The target was a leucine-rich repeat-containing domain protein from Strongyloidea.

Target sequence: MSVSVEGVEERIEGENCADKEENVIEVDRDAISLDLTRTRLMRIEGFEFLHKIESLCLRWNLLKKIEGLDTLTTLTYLDLYDNQIEKIENLSTLVNLETLDLSFNRIIKIENLEKLTNLKTLYLVHNKISKIEGLEKVRFRRIAHVTLDIVRDDHYSCIYSTSESDPVG

Starting minibinder sequence: MKEIEIGNAAIEENEELKEFLNSLSPEKREKVIENIDAIKKLLEDSDDDGDVIYVDIQDGGEILARLIIEK

Predicted complex (target, then binder):
């Protein structure tokens, strides 16, 4: 079983080791834990064969949408730290999830978490959340950590919005 | 970073929280208070667990304080 990693598209077969090889990652279908940190993933696809997976780390990638995870019902730990996700969605089947890290994304609204009744730890640090809501049916047993953005709209400027992002030097 | 513990006591009984809130413009202060109240309501509905909610208050990309809210 293999998982495609987007952003590197060339395959060079039978040649010297080069940076242009296809980003195909061999993954054991019986894996309990999979760490794909910094693998330049742009989409979550091809994971449906992981029927025993408990821990999935996809941090430091280029993901814009939560998708392709609905079959991974055995997950207890999902790490989506530092991606480009804008909406919490498509997690409702992950009923065994205990830890969810969505820090350093582009999330504006806390929503669609009501089915995660086993969730004990939720990280939403460094997003664009301005209202704490949508947690009424989630029973945290340990920790929720959220960044609340209190920026007021009466002094916003269309000239630039870099004050809302961390500049990278 | 300033960490402010928030329990059941009224806001005026928490000197550290009062000082922080008074450092904010009226509009931002109200927003923080509304969200503190929303979180306290969430925790009222929980069991007698040791639930803790950490809230980092961000203004213009700067983290001003971390609120530690527990039942």
């Amino acid at each position: 079983m293999s998982v495609s990693v987007e952003g590197v598209e060339e395959r060079i077969e039978g040649e010297n080791c080069a940076d242009k090889e296809e980003n195909v990652i061999e993954v054991d279908r019986d894996a309990i834990s999979l760490d794909l940190t910094r693998t330049r993933l742009m989409r979550i696809e091809g994971f449906e064969f992981l029927h025993k997976i408990e821990s999935l780390c996809l941090r430091w990638n280029l993901l814009k949408k939560i998708e392709g995870l609905d079959t991974l019902t055995t997950l207890t730990y999902l790490d989506l730290y530092d991606n480009q996700i804008e909406k919490i969605e498509n997690l409702s089947t992950l009923v065994n999830l205990e830890t969810l890290d969505l820090s350093f994304n582009r999330i504006i609204k806390i929503e669609n978490l009501e089915k995660l009744t086993n969730l004990k730890t939720l990280y939403l640090v460094h997003n664009k959340i301005s209202k704490i809501e949508g947690l009424e049916k989630v029973r945290f047993r340990r920790i929720a950590h959220v960044t609340l953005d209190i920026v007021r709209d009466d002094h916003y400027s269309c000239i630039y919005s870099t004050s809302e992002s961390d500049p990278v030097g | 970073m300033k960490e402010i513990e928030i329990g059941n006591a009224a806001i005026e009984e928490n000197e550290e929280l009062k000082e922080f809130l008074n450092s904010l413009s009226p509009e931002k202060r109200e927003k923080v208070i509304e969200n503190i109240d929303a979180i306290k309501k969430l925790l009222e509905d929980s069991d007698d667990d040791g639930d803790v909610i950490y809230v980092d208050i961000q203004d213009g990309g700067e983290i001003l304080a971390r609120l530690i809210i527990e039942k």

Every structure and binding outcome described here was predicted by computation, and none came from measurement.

## Candidate 1: Ile53Phe

Ile53, in the binder's second strand, lay against the target's Ala144. With phenylalanine there, predicted affinity rose. The ring reached the target's Ile132, Leu135 and Val146 as well as Ala144, probably filling a hydrophobic patch that isoleucine could not span. This became the running best.

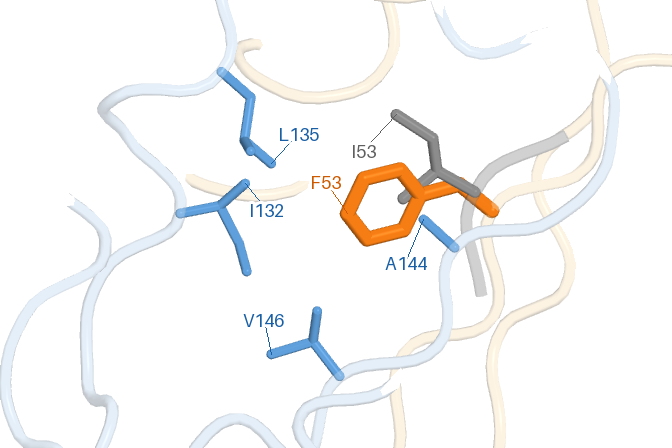
Ile53Phe with target Ile132, Leu135, Ala144 and Val146; the old side chain is gray, the new one orange and the target's residues blue. These views use one predicted model apiece and draw its polar contacts as dashes; the description keeps to bonds found in a majority of the models.

## Candidate 2: Asp47Glu/Phe53Thr

The binder's loop residue Asp47 had no steady contact, while Phe53 covered the hydrophobic patch. Predicted affinity fell. Glu47 found no partner, and Thr53 instead touched the target's Ile143 and hydrogen-bonded to its backbone, while binder Val52 lost its backbone bonds. Removing the ring was a plausible cause, though the changes were not separated.

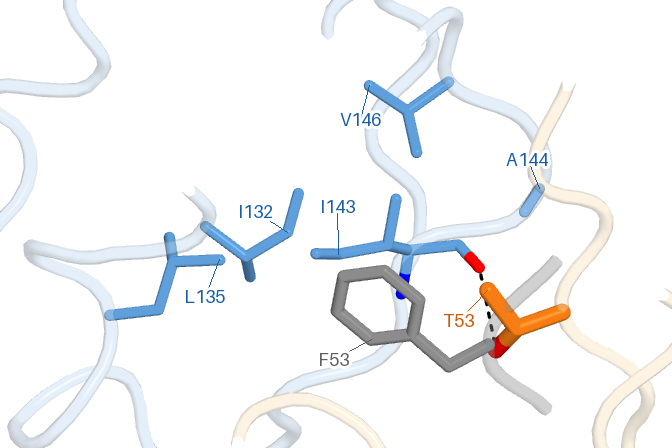
Phe53Thr with target Ile132, Leu135, Ile143, Ala144 and Val146.

## Candidate 3: Leu42Ile

Leu42, in the binder's second helix, rested on the target's Leu135 and Glu136. The change left predicted affinity about level. Isoleucine kept Leu135 and traded Glu136 for Phe140, apparently an even exchange.

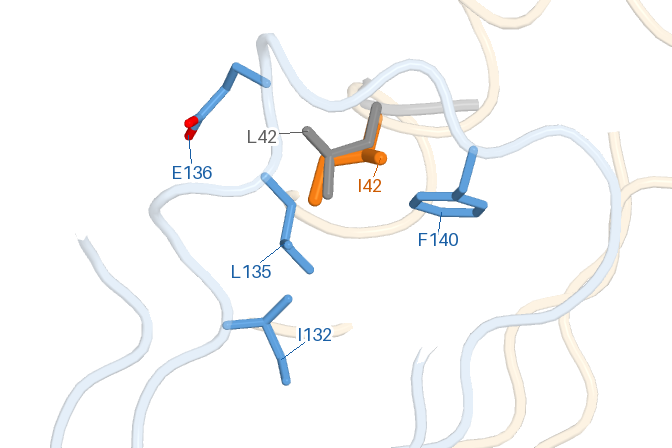
Leu42Ile with target Ile132, Leu135, Glu136 and Phe140.

## Candidate 4: Ser25Leu/Val32Leu

In the binder, loop residue Ser25 made no lasting contact, and helical Val32 met the target's Ile150. Predicted affinity held steady. Leu25 engaged nothing and Leu32 only grazed the target's Leu148, so the added hydrophobic bulk seemed to go unused.

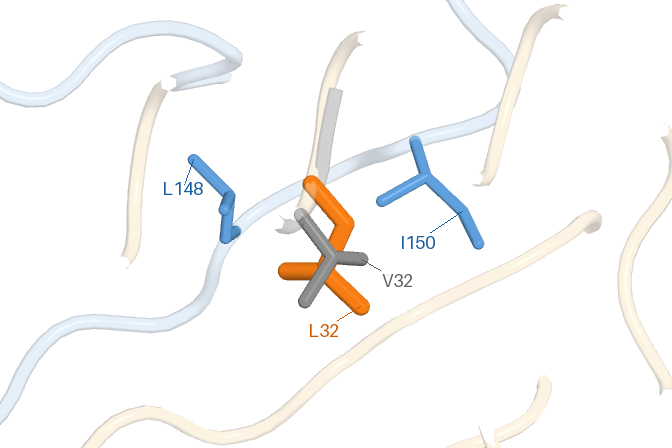
Val32Leu with target Leu148 and Ile150.

## Candidate 5: Val52Ile/Ile63Asp

The binder's Val52 formed backbone hydrogen bonds with the target's Arg142 and Ala144, and Ile63, in the third strand, brushed Thr147. There was little difference in predicted affinity. Ile52 kept those bonds, which need no particular side chain, and Asp63 remained peripheral, skimming the target's His126.

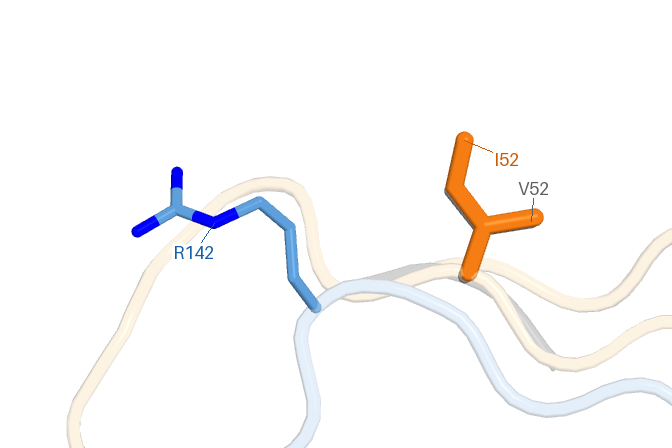
Val52Ile with target Arg142.

## Candidate 6: Asp47Ser

The binder's Asp47 still lacked a steady partner. Replacing it with serine left predicted affinity essentially unchanged. Ser47 made only glancing contact with the target's Arg139, suggesting that the charge had contributed little.

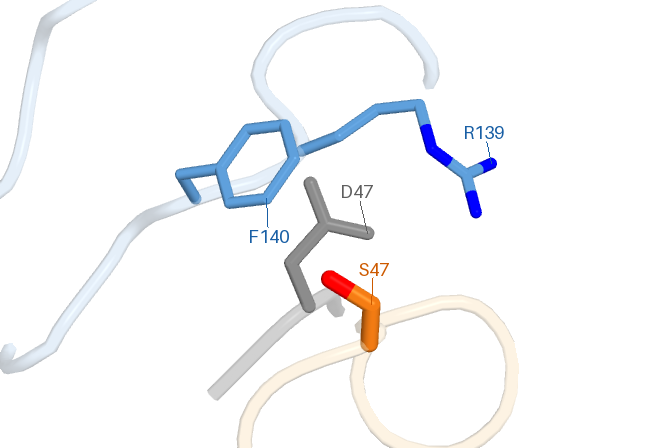
Asp47Ser with target Arg139 and Phe140.

## Candidate 7: Tyr54Ile/Gln58Asp

Both binder residues paired with the target through their backbones, Tyr54 with Ala144 and Val146, and Gln58 with Leu148 and Ile150. Tyr54 also lay against Ile143 and His145, and Gln58 against Thr147. Predicted affinity rose, and the pair joined the running best. The new residues kept the same partners, while the binder's Lys31 gained hydrogen bonds to the backbone of target Ser130 and Arg152. Isoleucine's preference for strands may have helped, but neither change could be credited alone.

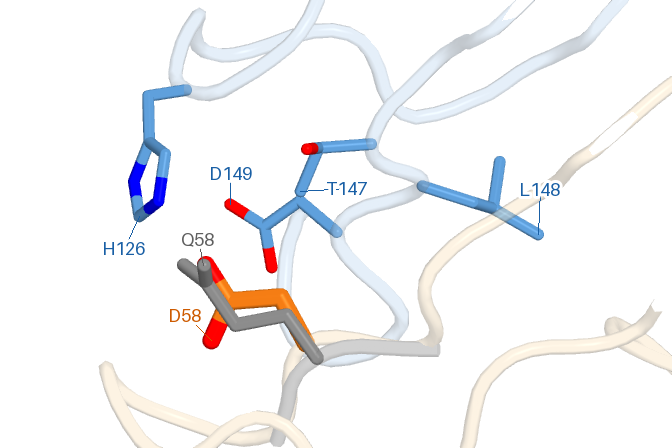
Gln58Asp with target His126, Thr147, Leu148 and Asp149.

## Candidate 8: Phe53Ile

The binder's Phe53 spanned the target's Ile132, Leu135, Ala144 and Val146. Restoring isoleucine brought a fall in predicted affinity. The smaller side chain scarcely reached Ala144, which supported the inference that the ring's reach mattered in this setting.

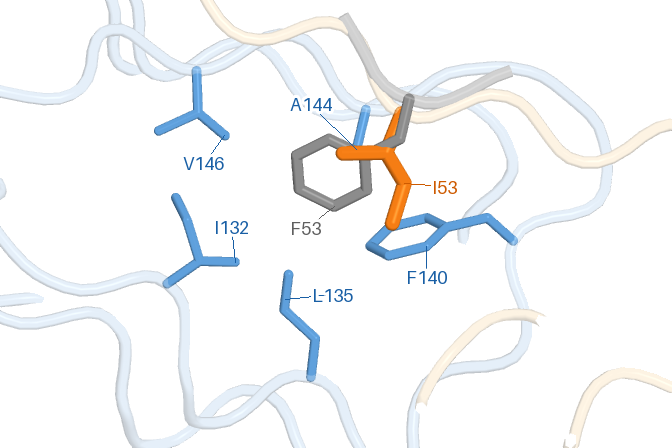
Phe53Ile with target Ile132, Leu135, Phe140, Ala144 and Val146.

## Candidate 9: Asp47Ser

In the running best, the binder's Asp47 now brushed the target's Arg139. Serine again had no clear effect on predicted affinity. It grazed Phe140 instead, one marginal contact replacing another.

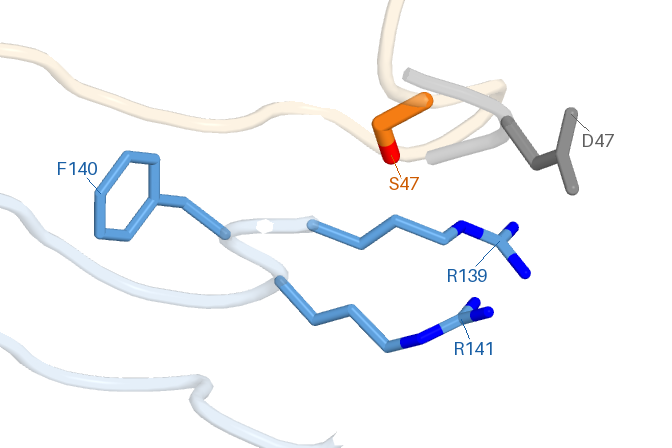
Asp47Ser with target Arg139, Phe140 and Arg141.

## Candidate 10: Ile57Val

Ile57, in the binder's second strand, sat against the target's Leu148 and Ile150. Predicted affinity stayed much the same. Valine, shorter by one carbon, retained only Ile150, so the Leu148 contact appeared dispensable here.

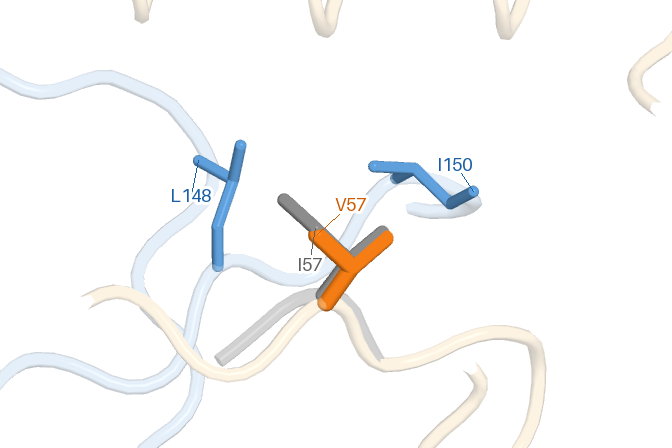
Ile57Val with target Leu148 and Ile150.

## Candidate 11: Val52Leu

The binder's Val52 held the target's Arg142 and Ala144 through its backbone. With leucine, predicted affinity hardly moved. The bonds persisted and a contact with the target's Ile143 appeared, but the backbone pairing was probably what counted.

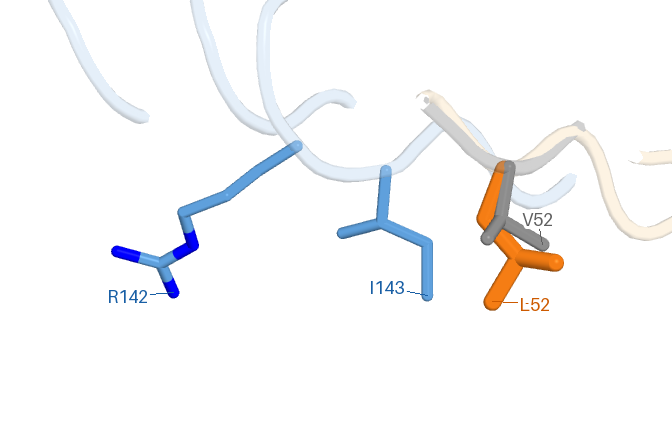
Val52Leu with target Arg142 and Ile143.

## Candidate 12: Asp47Glu/Asp48Val

In the binder's loop, Asp47 lightly touched the target's Arg139 and Asp48 had no steady contact. Predicted affinity rose, making this the running best. Glu47 formed a backbone hydrogen bond with the target's Arg139 and packed against Arg139 and Phe140. Val48 settled on Phe140 and Arg141, and the binder's Asp51 gained a salt bridge to Arg141. A nonpolar side chain suits an aromatic ring and the hydrocarbon stem of arginine, and may have helped seat the loop, although the two changes came together.

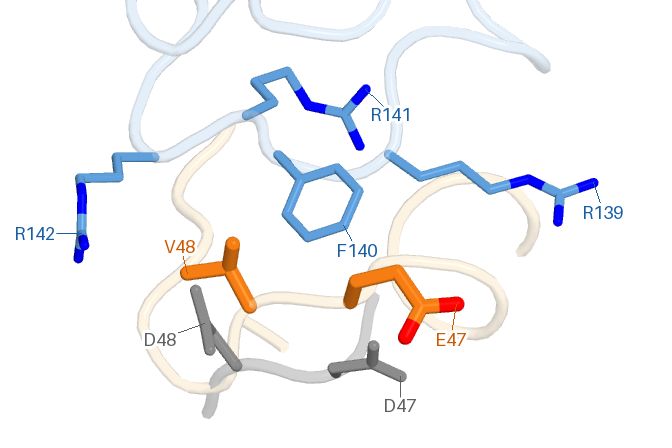
Asp47Glu/Asp48Val with target Arg139, Phe140, Arg141 and Arg142, the old binder laid onto the new pose.

## Candidate 13: Leu43Phe/Ile57Val

The binder's helical Leu43 grazed the target's Arg141, and Ile57 met Leu148 and Ile150. Together the changes made predicted affinity fall. Phe43 had no steady contact, Val57 kept only Ile150, and binder Glu47 lost its hold on the target's Arg139 and Phe140. Since Ile57Val alone had been tolerated earlier, the bulky Phe43 was the likelier cause, perhaps by displacing the neighboring loop.

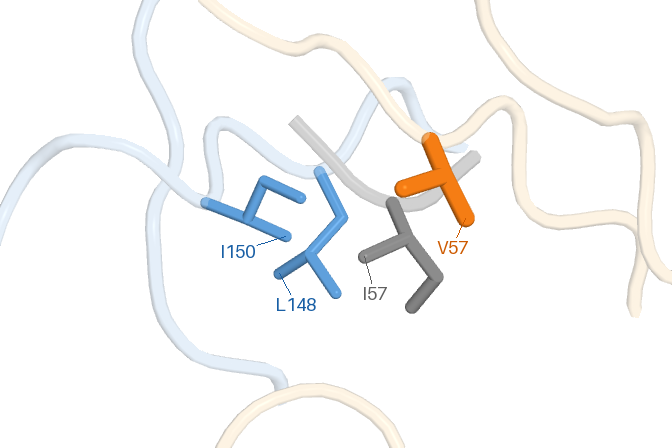
Ile57Val with target Leu148 and Ile150.

## Candidate 14: Asp56Tyr/Ile57Trp

The binder's Asp56 hydrogen-bonded to the target's His145, packed against His145 and Thr147, and paired with the backbone of Val146 and Leu148. Ile57 rested on Leu148 and Ile150. Predicted affinity fell sharply. Tyr56 kept the pairing and Thr147 but lost His145, and Trp57 gained no new partner. The binder's Glu47 also came away from the target, and its Asp58 neared the like-charged target Asp149. Two large rings may have strained the fit, but their individual effects were unknown.

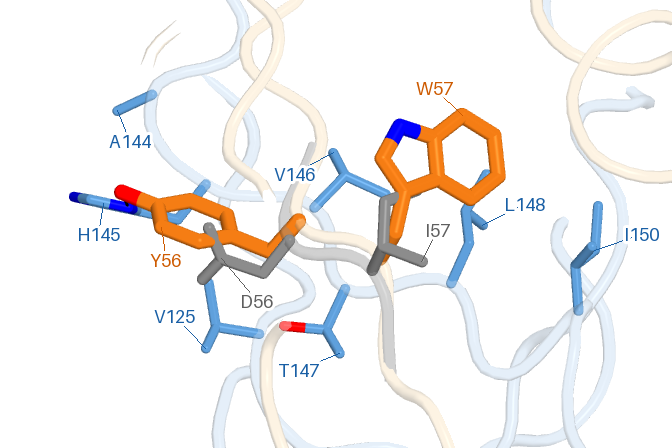
Asp56Tyr/Ile57Trp with target Val125, Ala144, His145, Val146, Thr147, Leu148 and Ile150.

## Candidate 15: Glu27Arg

Glu27, in the binder's second helix, lay near the target's similarly charged Asp154. Reversing the charge left predicted affinity about where it was. Arg27 hydrogen-bonded to the backbone of target Ile150 and Val151. The contacts did not explain why this brought no benefit.

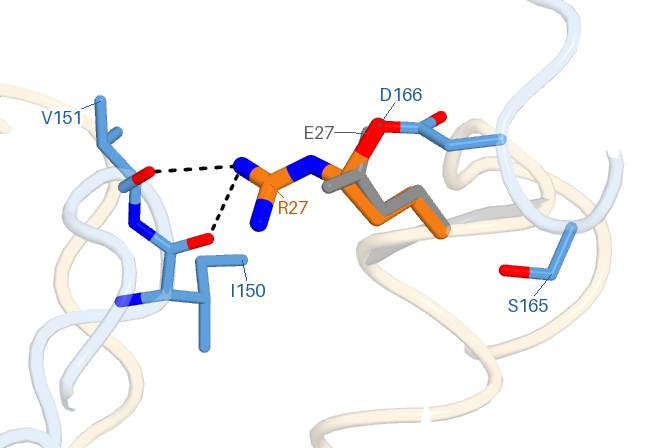
Glu27Arg with target Ile150, Val151, Ser165 and Asp166, the old binder laid onto the new pose.

## Candidate 16: Asp56Glu

The binder's Asp56 lay against the target's His145 and Thr147, hydrogen-bonding to the histidine. When it was lengthened by one carbon, predicted affinity fell. Glu56 kept every contact and added a hydrogen bond to Thr147, so the contacts did not account for the loss. A longer, more flexible side chain may have been costlier to hold in place.

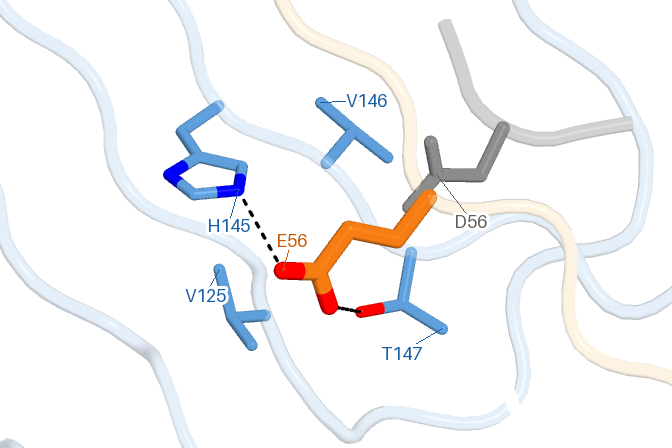
Asp56Glu with target Val125, His145, Val146 and Thr147.

## Candidate 17: Phe53Ile/Asp58Glu

The binder's Phe53 occupied the hydrophobic patch, while Asp58 touched the target's Thr147 and paired with Leu148 and Ile150. Predicted affinity was roughly unchanged. Ile53 left the patch for the target's Arg141, and Glu58 kept its predecessor's contacts while approaching the negative Asp149. The contacts did not explain why losing the ring was tolerated this time; the altered loop or Glu58 may have compensated.

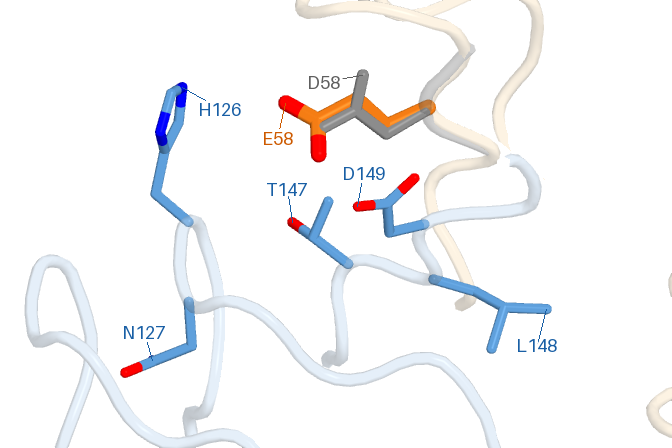
Asp58Glu with target His126, Asn127, Thr147, Leu148 and Asp149, the old binder laid onto the new pose.

## Candidate 18: Val48Asp

The binder's Val48 rested on the target's Phe140 and Arg141. On reverting to aspartate, predicted affinity fell. Asp48 made no steady contact, and binder Glu47 lost Arg139 and Phe140 too. This isolated the valine's contribution and suggested that it anchored the loop.

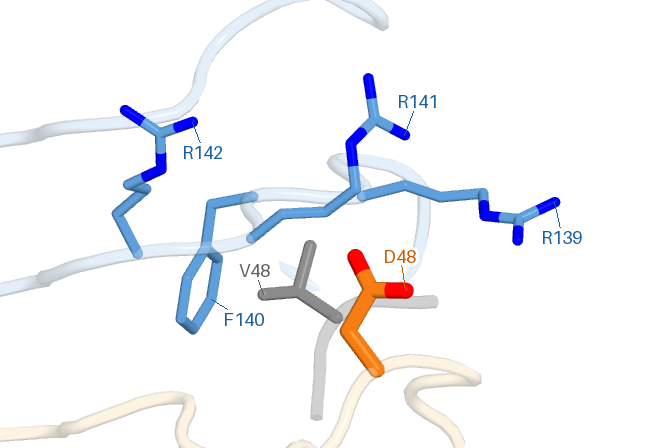
Val48Asp with target Arg139, Phe140, Arg141 and Arg142.

## The final design and the target's preferences

Candidate 12 was the best overall, carrying Asp47Glu/Asp48Val/Ile53Phe/Tyr54Ile/Gln58Asp. Its interface was modelled with confidence, and its predicted affinity was far above that of the start.

Final sequence: MKEIEIGNAAIEENEELKEFLNSLSPEKREKVIENIDAIKKLLEDSEVDGDVFIVDIDDGGEILARLIIEK

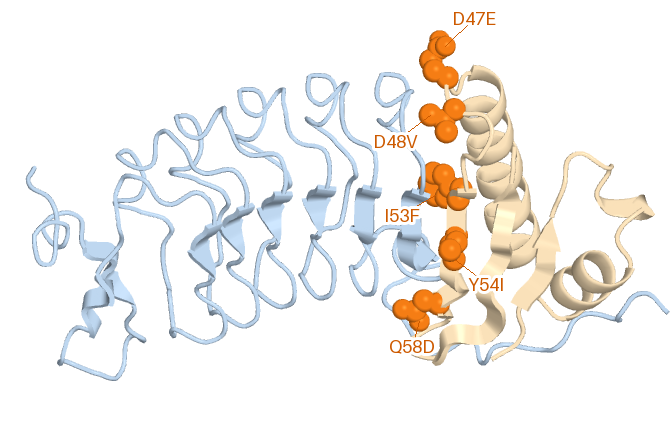
The whole final complex, with the target pale blue, the binder pale orange and the changed side chains as orange spheres.

The predictions favored a binder strand whose positions 52, 54, 56 and 58 paired with the target's backbone from Arg142 to Ile150. Along it, they favored phenylalanine at 53 for the target's Ile132, Leu135, Ala144 and Val146, though isoleucine sufficed in one combination. They also favored a short aspartate at 56 beside His145, and Ile54 and Asp58 as a pair. Aliphatic side chains were interchangeable among those tried at 52, as were isoleucine and valine at 57. In the binder's helix, Asn35, Ile39 and Leu42 covered the target's Ile132 and Leu135, and in its loop a nonpolar valine at 48 against Phe140 and Arg141 appeared to hold Glu47 in place.

The predictions disfavored aspartate at binder position 48, glutamate at 56, and combinations that placed threonine at 53, phenylalanine at 43 or large aromatics at both 56 and 57. Changes at the margins, at 25, 27 and 63, brought no predicted gain.